Q: How does an antibody grip a surface where greasy side chains lie beside acidic ones, covering the former without stranding the latter away from water? That is the problem at this site on the ribosomal silencing factor RsfS from Pseudomonadota.

The target: MNANELKTLVEHSLAELKAVDVETIDLAGKTDIADYMIVASGTSDRHLHALADKVHDDSKAAGHPPLGMEGEDSRDWVLVDLGDIIVHLMRPETRELYALEKLWSLPPTRS

The starting Fv: VH: QVQLVQSGAEVKKPGASVKVSCKAFGYSFHYYPLHWVRQAPGQGLEWVGWIQPLFDEANYAQKFQGRVTMTRDTSISTAYMELSRLRSDDTAVYYCARNKFPVSAPYIWGQGTMVTVSS VL: DIQMTQSPSSVSASVGDRVTIACRASESVSIILNWYQQRPGKAPQLLIYAASRLDSGVPSRFSGSGSGTDFTLTINSLQPEDFATYYCQQSYNGSWTFGGGTKLEIK

A model of the two together, with the target as the first chain:
């Protein structure tokens, strides 16, 4: 399964469990190292973990077992590492607080 | 399982440079910013900078701007910090630390590398 | 860069005491403030992020509060393993600056 097919699988997995505000960032032209970053929101602690488990299980079943997960004990953020794709799952308020630029860029500077 | 292993202690003379390495194990190196933090003997923590391996982008604390360079080699999951024009007050333990999302904070720490600058 | 000022620089306390440590930012950092514990000879460990959120595995006797420029770490019912140095750190803007530290010593 290539990275584009895996991206589509993950997007479908998230949609099946009604993830909110799914955003897929195509990293072409920004780096040659990874293909996609996917950000989505869940409406509760339980919803976040259900989304993470769905992405994990579907990717594994498709022959791409995740390299890891972080934030399994967290109430507001979970990460699923698929190698060429990283999936960030956050509560909406956490997503607003930390802004997308901070997730993919180094600390903001005034100069 | 997640682990950062740093290069060994260095003794340098004033005016020299030092390059500290940090090899990552147990995670996808390119997706996590890596912080560099130092601590002079008996002193507090000082953030030196970080690198985002995915984009090969680094940002440095103002104090170190112009003297520090942070690089990485994703093929061997290794980050480097080079500090030039060393002074005696650069004597410190230098840590690398993997970021914690979403907070952008040092989280998984290497063992530290002692850099001693003396004549 | 945003300056982080901790007070006091050291505290002597007994097991069972309640201890409060303050951190002040030179400009607002919203709630994007973290607390670290460092035991002698060890790397620092994250305790609290986003001013009040405990990291996984951190005992509930630790709590954080504050927003903007003024923040507090509180340790209720101090335990022997809590004698360490504590640092605040902002990750809101500019360099990700640490406070000067507060050493918590056994009385």
């Amino acid at each position: 399964m290539n990275a584009n097919e895996l991206k589509t699988l993950v997007e479908h997995s998230l949609a099946e469990l009604k993830a909110v505000d799914v955003e897929t960032i195509d990293l072409a032209g920004k780096t040659d190292i990874a293909d996609y970053m996917i950000v989505a929101s869940g409406t509760s602690d339980r919803h976040l973990h259900a989304l993470a488990d769905k992405v994990h299980d579907d990717s594994k079943a498709a022959g791409h077992p995740p390299l890891g997960m972080e934030g399994e004990d967290s109430r507001d953020w979970v990460l699923v590492d698929l190698g060429d794709i990283i999936v960030h799952l956050m509560r909406p308020e956490t997503r607003e607080l930390y802004a997308l630029e901070k997730l993919w860029s180094l600390p903001p500077t005034r100069s | 399982q997640v682990q950062l292993v740093q290069s060994g202690a260095e003794v340098k003379k004033p005016g020299a440079s030092v390059k500290v390495s940090c090899k990552a194990f147990g995670y996808s190196f390119h997706y996590y910013p890596l912080h560099w933090v130092r601590q002079a003997p008996g002193q507090g923590l000082e953030w030196v900078g970080w690198i985002q391996p995915l984009f090969d982008e680094a940002n440095y604390a103002q104090k170190f701007q112009g003297r520090v360079t942070m690089t990485r080699d994703t093929s061997i999951s290794t980050a480097y910090m080079e500090l030039s024009r060393l002074r005696s007050d650069d004597t410190a333990v230098y840590y690398c630390a993997r970021n914690k999302f979403p907070v952008s904070a040092p989280y998984i720490w290497g063992q530290g590398t002692m850099v001693t600058v003396s004549s | 860069d945003i300056q982080m000022t901790q007070s006091p620089s050291s505290v002597s306390a007994s097991v069972g005491d309640r201890v409060t440590i303050a951190c002040r930012a030179s400009e607002s950092v919203s709630i994007i403030l973290n607390w670290y514990q460092q035991r002698p000879g060890k790397a620092p460990q994250l305790l609290i992020y986003a001013a009040s959120r405990l990291d996984s595995g951190v005992p509930s006797r630790f709590s954080g509060s504050g927003s903007g420029t003024d923040f507090t770490l509180t340790i209720n019912s101090l335990q022997p393993e809590d004698f360490a140095t504590y640092y605040c750190q902002q990750s809101y803007n500019g360099s990700w600056t640490f406070g000067g530290g507060t050493k918590l010593e056994i009385k």

A: It needs matching shape and well-placed polar partners. Every structure and outcome here is predicted, and none comes from measurement. Numbering runs sequentially along each chain. Binder residues carry VH or VL, and unlabelled ones are the target's. Each mutant is compared with the parent, the best design so far.

Q: What does VH H30->Q + VL W96->H do?

A: Predicted binding is about unchanged, so the parent stays. In CDR-H1, glutamine rests against I33 as histidine does. VL H96 gives up the tryptophan's contact with P107, which suggests that this contact is dispensable.

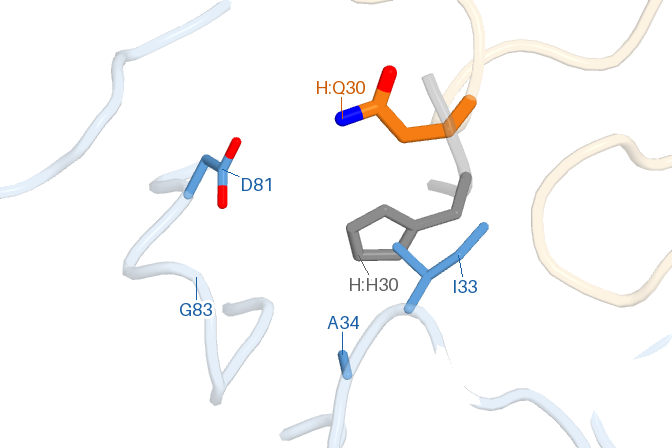
VH H30->Q is shown near I33 and D81, with the old side chain gray, the new one orange and target residues blue. Here and below, any dashes link polar atoms that lie close in one sampled model; only those that persist from model to model count as bonds in the text.

Q: And VH F101->V + VL W96->Y?

A: No real change is expected, and neither swap is kept. In CDR-H3, VH F101 touches W77, L79, H88 and L103, while valine reaches only W77. VL Y96 lets go of P107. VH P102 picks up M90, perhaps compensating.

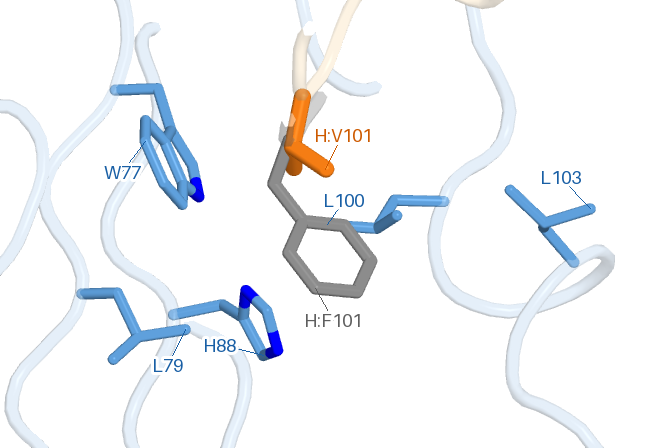
VH F101->V is shown with target W77, L79, H88 and L103.

Q: How about VH Y32->L + VH F55->M?

A: The pair is predicted to weaken binding and is dropped. Leucine loses the tyrosine's packing against E70 and L79. In CDR-H2, methionine keeps K30 and T31 but trades L27 and W104 for L106, and the binder shifts. Flat rings may fit these surfaces better, though either swap could be responsible.

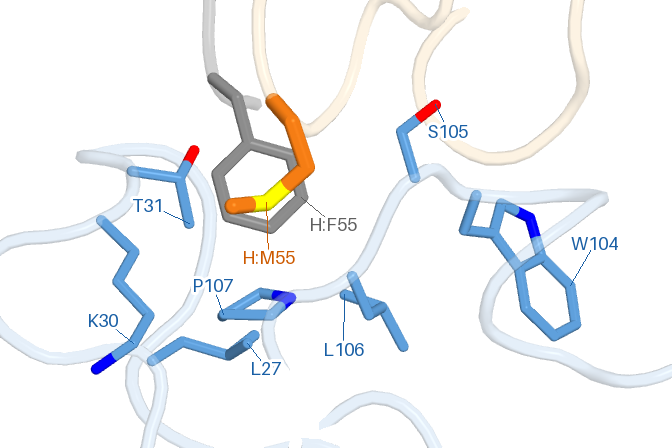
VH F55->M appears among target L27, K30, T31, W104 and L106.

Q: What follows from VH E57->D + VL S91->I?

A: A large predicted loss, so the parent stands. VH E57 only grazes L106 and VL S91 has no stable target contact, yet the mutant cannot be placed reliably on the target. The old contacts do not explain this.

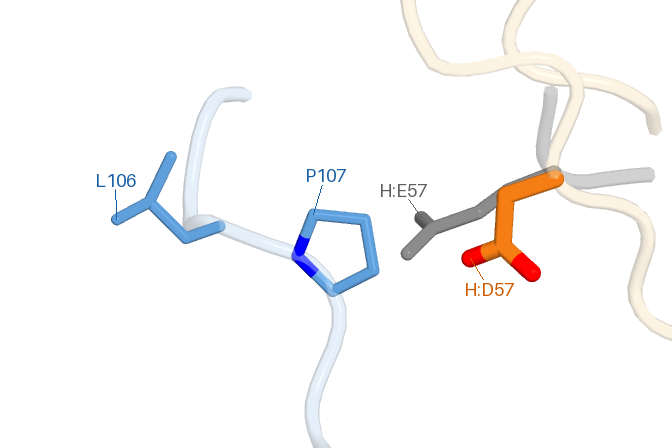
VH E57->D is drawn with target L106 and P107.

Q: What about VH W50->V + VH P102->W?

A: This mutant is expected to be a weaker binder and is set aside. Valine loses the CDR-H2 tryptophan's contacts with L106 and P107. VH W102, despite its size, keeps only W77 from the proline's contacts with W77, T94 and Y98. The binder moves, and lost packing at either position could account for the result.

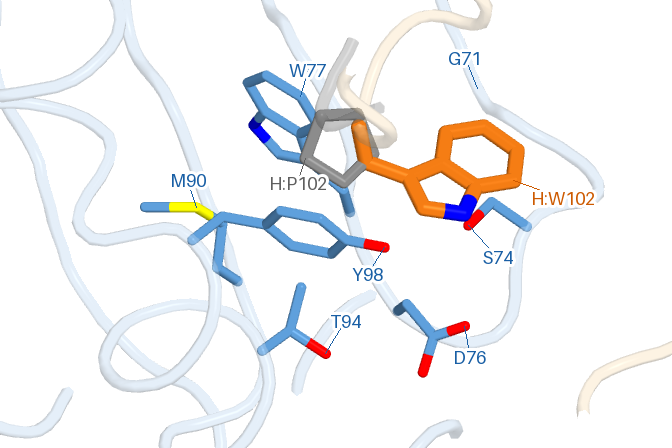
VH P102->W is shown near target W77, T94 and Y98.

Q: And VH H30->P + VH Y31->E + VH R98->K + VL W96->I?

A: Predicted binding stays level, and the parent remains. VH P30 still meets I33, VH K98 preserves the salt bridge to E70, and VL I96 leaves P107. VH E31 loses the tyrosine's hydrogen bonds to the backbone from G83 to I86 and sits near the like charge of D81. That looks costly, so the contacts do not readily explain the tolerance, although VH L54 gains I86.

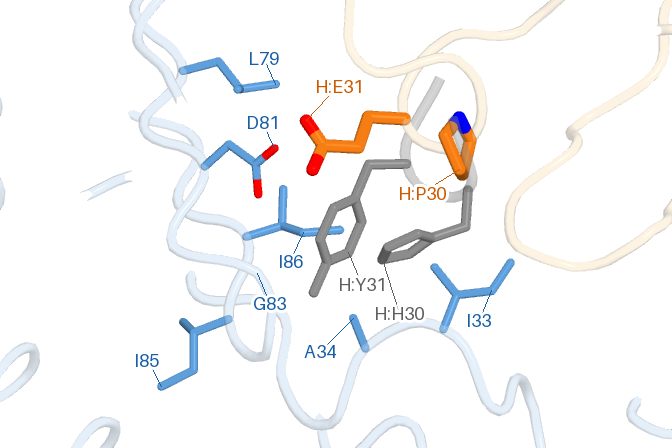
VH Y31->E + VH H30->P is shown with target I33, D81 and I86.

Q: What happens with VH Y31->M + VH S104->H?

A: It is predicted to strengthen binding and becomes the parent. VH M31 exchanges those backbone hydrogen bonds for nonpolar contact with L79 and I86. Where serine only brushes K102, VH H104 lies against Y98, L100 and L103 and hydrogen-bonds to the Y98 backbone. A ring with polar nitrogens plausibly suits this helical patch, but the binder also repositions, so neither swap earns sole credit.

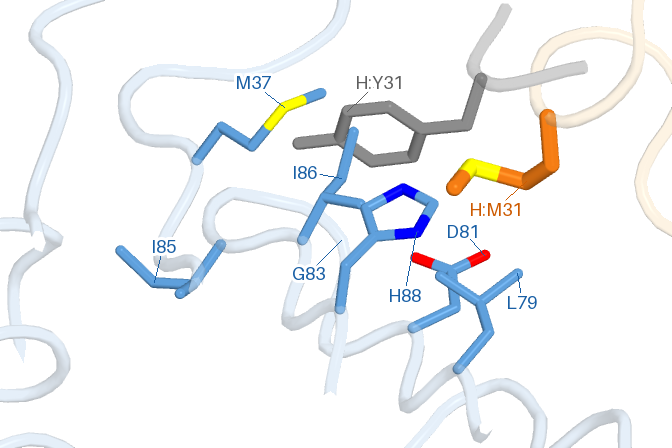
VH Y31->M is drawn beside target L79, D81 and I86.

Q: From there, what does VH F101->P + VH H104->G do?

A: It is predicted to diminish binding and is not kept. Proline touches W77 and W104, as phenylalanine does in this parent. Glycine loses the histidine's packing and hydrogen bond, and VH F55 leaves W104. Both swaps also alter backbone freedom, so the shape of CDR-H3 may contribute.

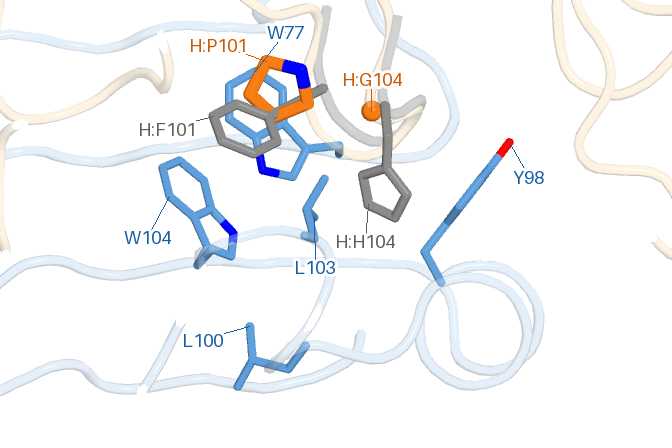
VH F101->P + VH H104->G appears with target W77, Y98, L103 and W104.

Q: And VH P102->Y + VL I31->W?

A: A much weaker binder is expected, and the parent stays. Tyrosine holds W77 but meets G71 and S74 in place of D76, T94 and Y98. In CDR-L1, tryptophan touches L97 as isoleucine does. A large ring at VH 102 again seems unable to sit against the helix, though its effect is not isolated.

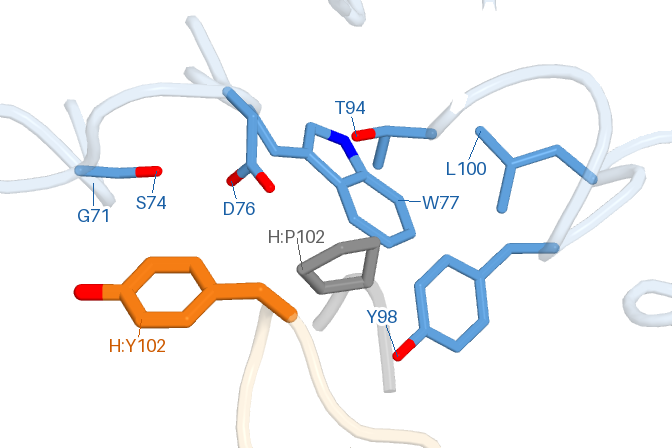
VH P102->Y is shown among target G71, S74, W77, T94 and Y98.

Q: What comes of VH M31->Y + VH P53->I + VH E57->D + VL I32->A?

A: A predicted gain, and all four swaps carry forward. The restored tyrosine sits differently from the original, lying against E70, L79 and D81 and hydrogen-bonding to D81, for which methionine's side chain has no donor. VH I53 makes no lasting contact, VH D57 loses the glutamate's hydrogen bond to S105, and VL A32 keeps L97 but releases Y98. The tyrosine is a plausible cause, though that is an inference.

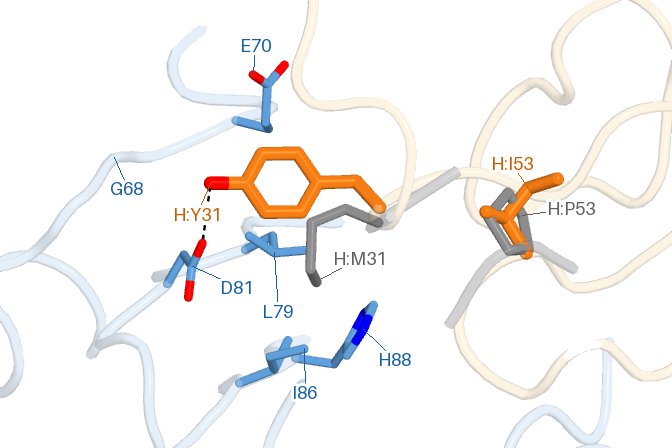
VH M31->Y + VH P53->I is drawn with target E70, L79 and D81.

Q: How does VH F101->G + VH H104->S fare?

A: It is predicted to bind about as well as the parent, which stays. Glycine gives up packing against W77, H88, L100 and W104, and serine loses Y98 and L100. The binder resettles, with VH S28 hydrogen-bonding to E70 and VH P33 reaching L103. These may offset the losses, so neither ring appears indispensable.

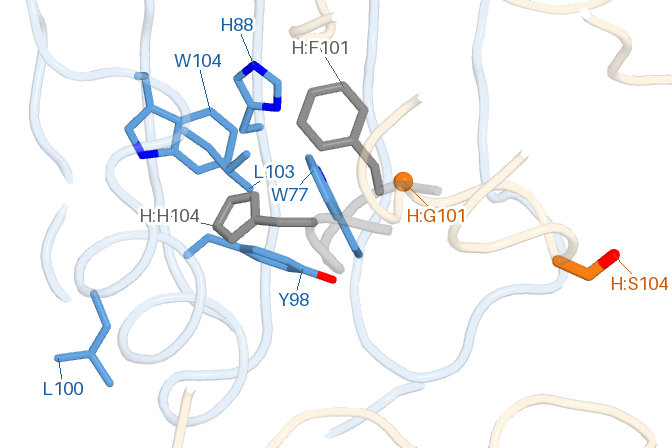
VH F101->G + VH H104->S is shown near target W77, H88, Y98 and L100.

Q: What about VH H30->E + VH L54->I + VH F101->D + VH H104->I?

A: The combination is predicted to weaken binding sharply and is discarded. VH E30 keeps I33, while VH I54 retains its backbone hydrogen bond to T31 but loses packing there and at I86. VH D101 touches only W77, and VH I104 lacks the bond to Y98. Placing a carboxylate in a largely nonpolar patch is probably costly, but four swaps share the blame.

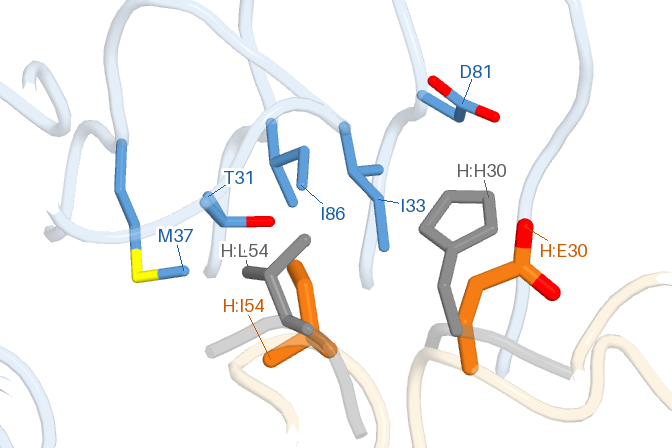
VH L54->I + VH H30->E appears beside target T31, I33 and I86.

Q: And VH Y32->R + VL S91->Y?

A: The predicted loss is large, and neither swap survives. VH Y32 hydrogen-bonds to E70 and lies against E70 and W77, while VL S91 just skims Y98. Arginine might seem a natural partner for E70, but no dependable bound arrangement emerges. Both mutants that enlarge VL S91 end this way, hinting that it has little room.

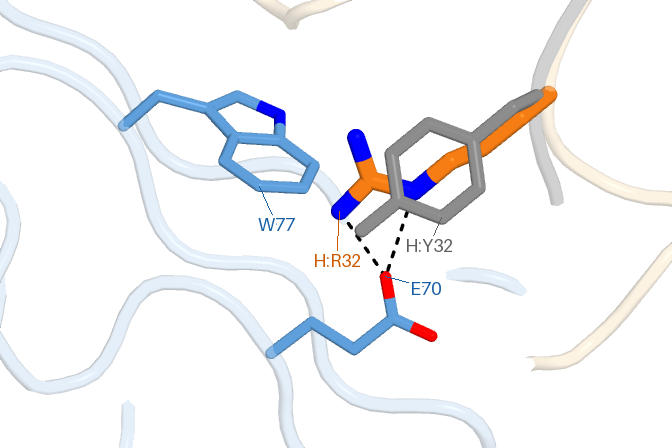
VH Y32->R is shown with target E70 and W77.

Q: What does VH P102->V + VH V103->I give?

A: An expected weaker binder, so the parent holds. VH V102 keeps W77 and T94 and trades Y98 for M90 and L100, while VH I103 stays on Y98. The contacts alone do not explain the loss. Proline's restraint on the loop may matter more than added reach.

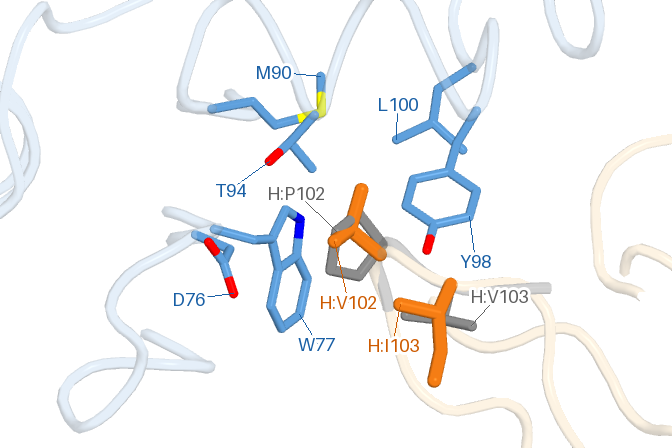
VH P102->V + VH V103->I is drawn among target W77, M90, T94 and Y98.

Q: How about VH L54->Q + VH F55->M?

A: These swaps are predicted to diminish binding greatly and are dropped. Glutamine keeps I33 and the backbone hydrogen bond to T31, but no longer packs against T31 or I86. Methionine loses L27 and T31. The binder shifts, and CDR-H3 loses contacts too. This CDR-H2 pair seems to need well-shaped hydrophobic bulk, which flexible or polar side chains supply poorly.

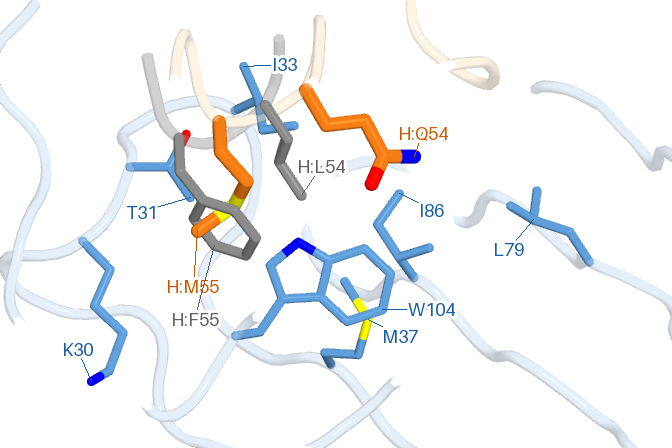
VH L54->Q + VH F55->M is shown with target K30, T31, I33, I86 and W104.

Q: And VH F101->L + VL I31->N?

A: This pair is predicted to boost binding and makes the new parent. Leucine keeps W77 and L100 while releasing H88 and W104, and asparagine only grazes L97, where isoleucine packs. Lost contacts do not explain a gain. Leucine may fit more comfortably, or asparagine may suit a position near water.

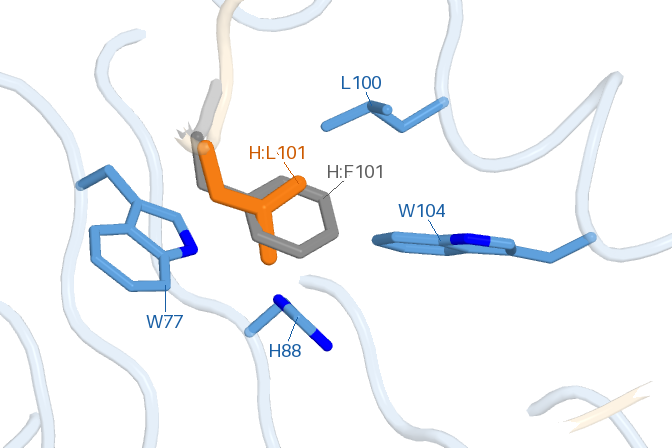
VH F101->L appears with target W77, H88, L100 and W104.

Q: What happens with VH D56->E + VH V103->L?

A: It is expected to be a far weaker binder and is not adopted. VH E56 loses a glancing contact with T109. The new leucine reaches beyond Y98 to target W77, L100 and L103, but the binder moves, and VH Y31 leaves E70, L79 and its bond to D81 for G83 and I86. Extra bulk in one loop may pull another out of position.

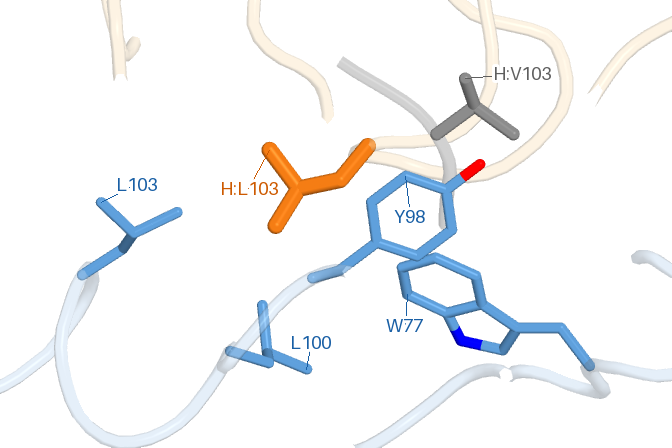
VH V103->L is shown against target W77, Y98, L100 and L103.

Q: Which design is best overall?

A: The one carrying VH P53->I + VH E57->D + VH F101->L + VH S104->H + VL I31->N + VL I32->A. It is predicted to bind far more strongly than the start, with a confidently modelled interface.

Its sequence: VH: QVQLVQSGAEVKKPGASVKVSCKAFGYSFHYYPLHWVRQAPGQGLEWVGWIQILFDDANYAQKFQGRVTMTRDTSISTAYMELSRLRSDDTAVYYCARNKLPVHAPYIWGQGTMVTVSS VL: DIQMTQSPSSVSASVGDRVTIACRASESVSNALNWYQQRPGKAPQLLIYAASRLDSGVPSRFSGSGSGTDFTLTINSLQPEDFATYYCQQSYNGSWTFGGGTKLEIK

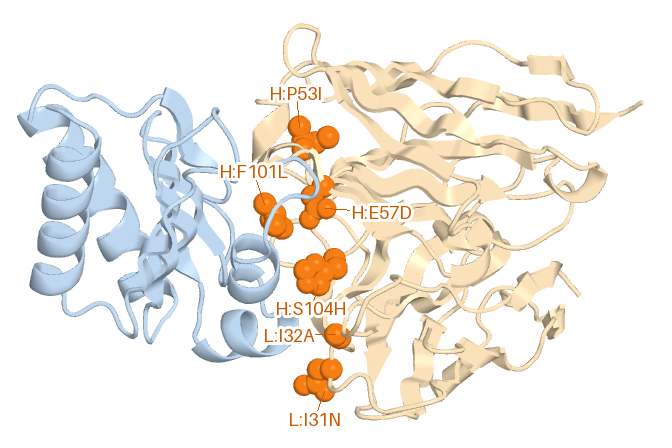
The final complex has the target pale blue, the binder pale orange and side chains that differ from the start as orange spheres.

Q: So what does this target want from a binder?

A: The predictions favor fitted hydrophobic packing with polar partners for the acids, though grouped swaps leave each residue's share uncertain. Tyrosines at VH 31 and VH 32 cover the strands and hydrogen-bond to D81 and E70, while VL R53 pairs with D76. VH L54 and VH F55 supply aliphatic and aromatic bulk around the T31 loop.

Across W77 and the helical patch, the favored CDR-H3 has leucine at VH 101, proline at VH 102, compact valine at VH 103 and histidine at VH 104, bonded to the Y98 backbone. VH 101 and VH 104 tolerate some smaller residues, whereas every mutant altering VH P102 or VH V103 is a predicted loss.

The predictions also argue against charge at VH 101, replacing VH Y32, VH L54 or VH F55, and enlarging VL S91. A side chain that touches more of this target does not reliably improve predicted binding, especially when the other loops move to accommodate it.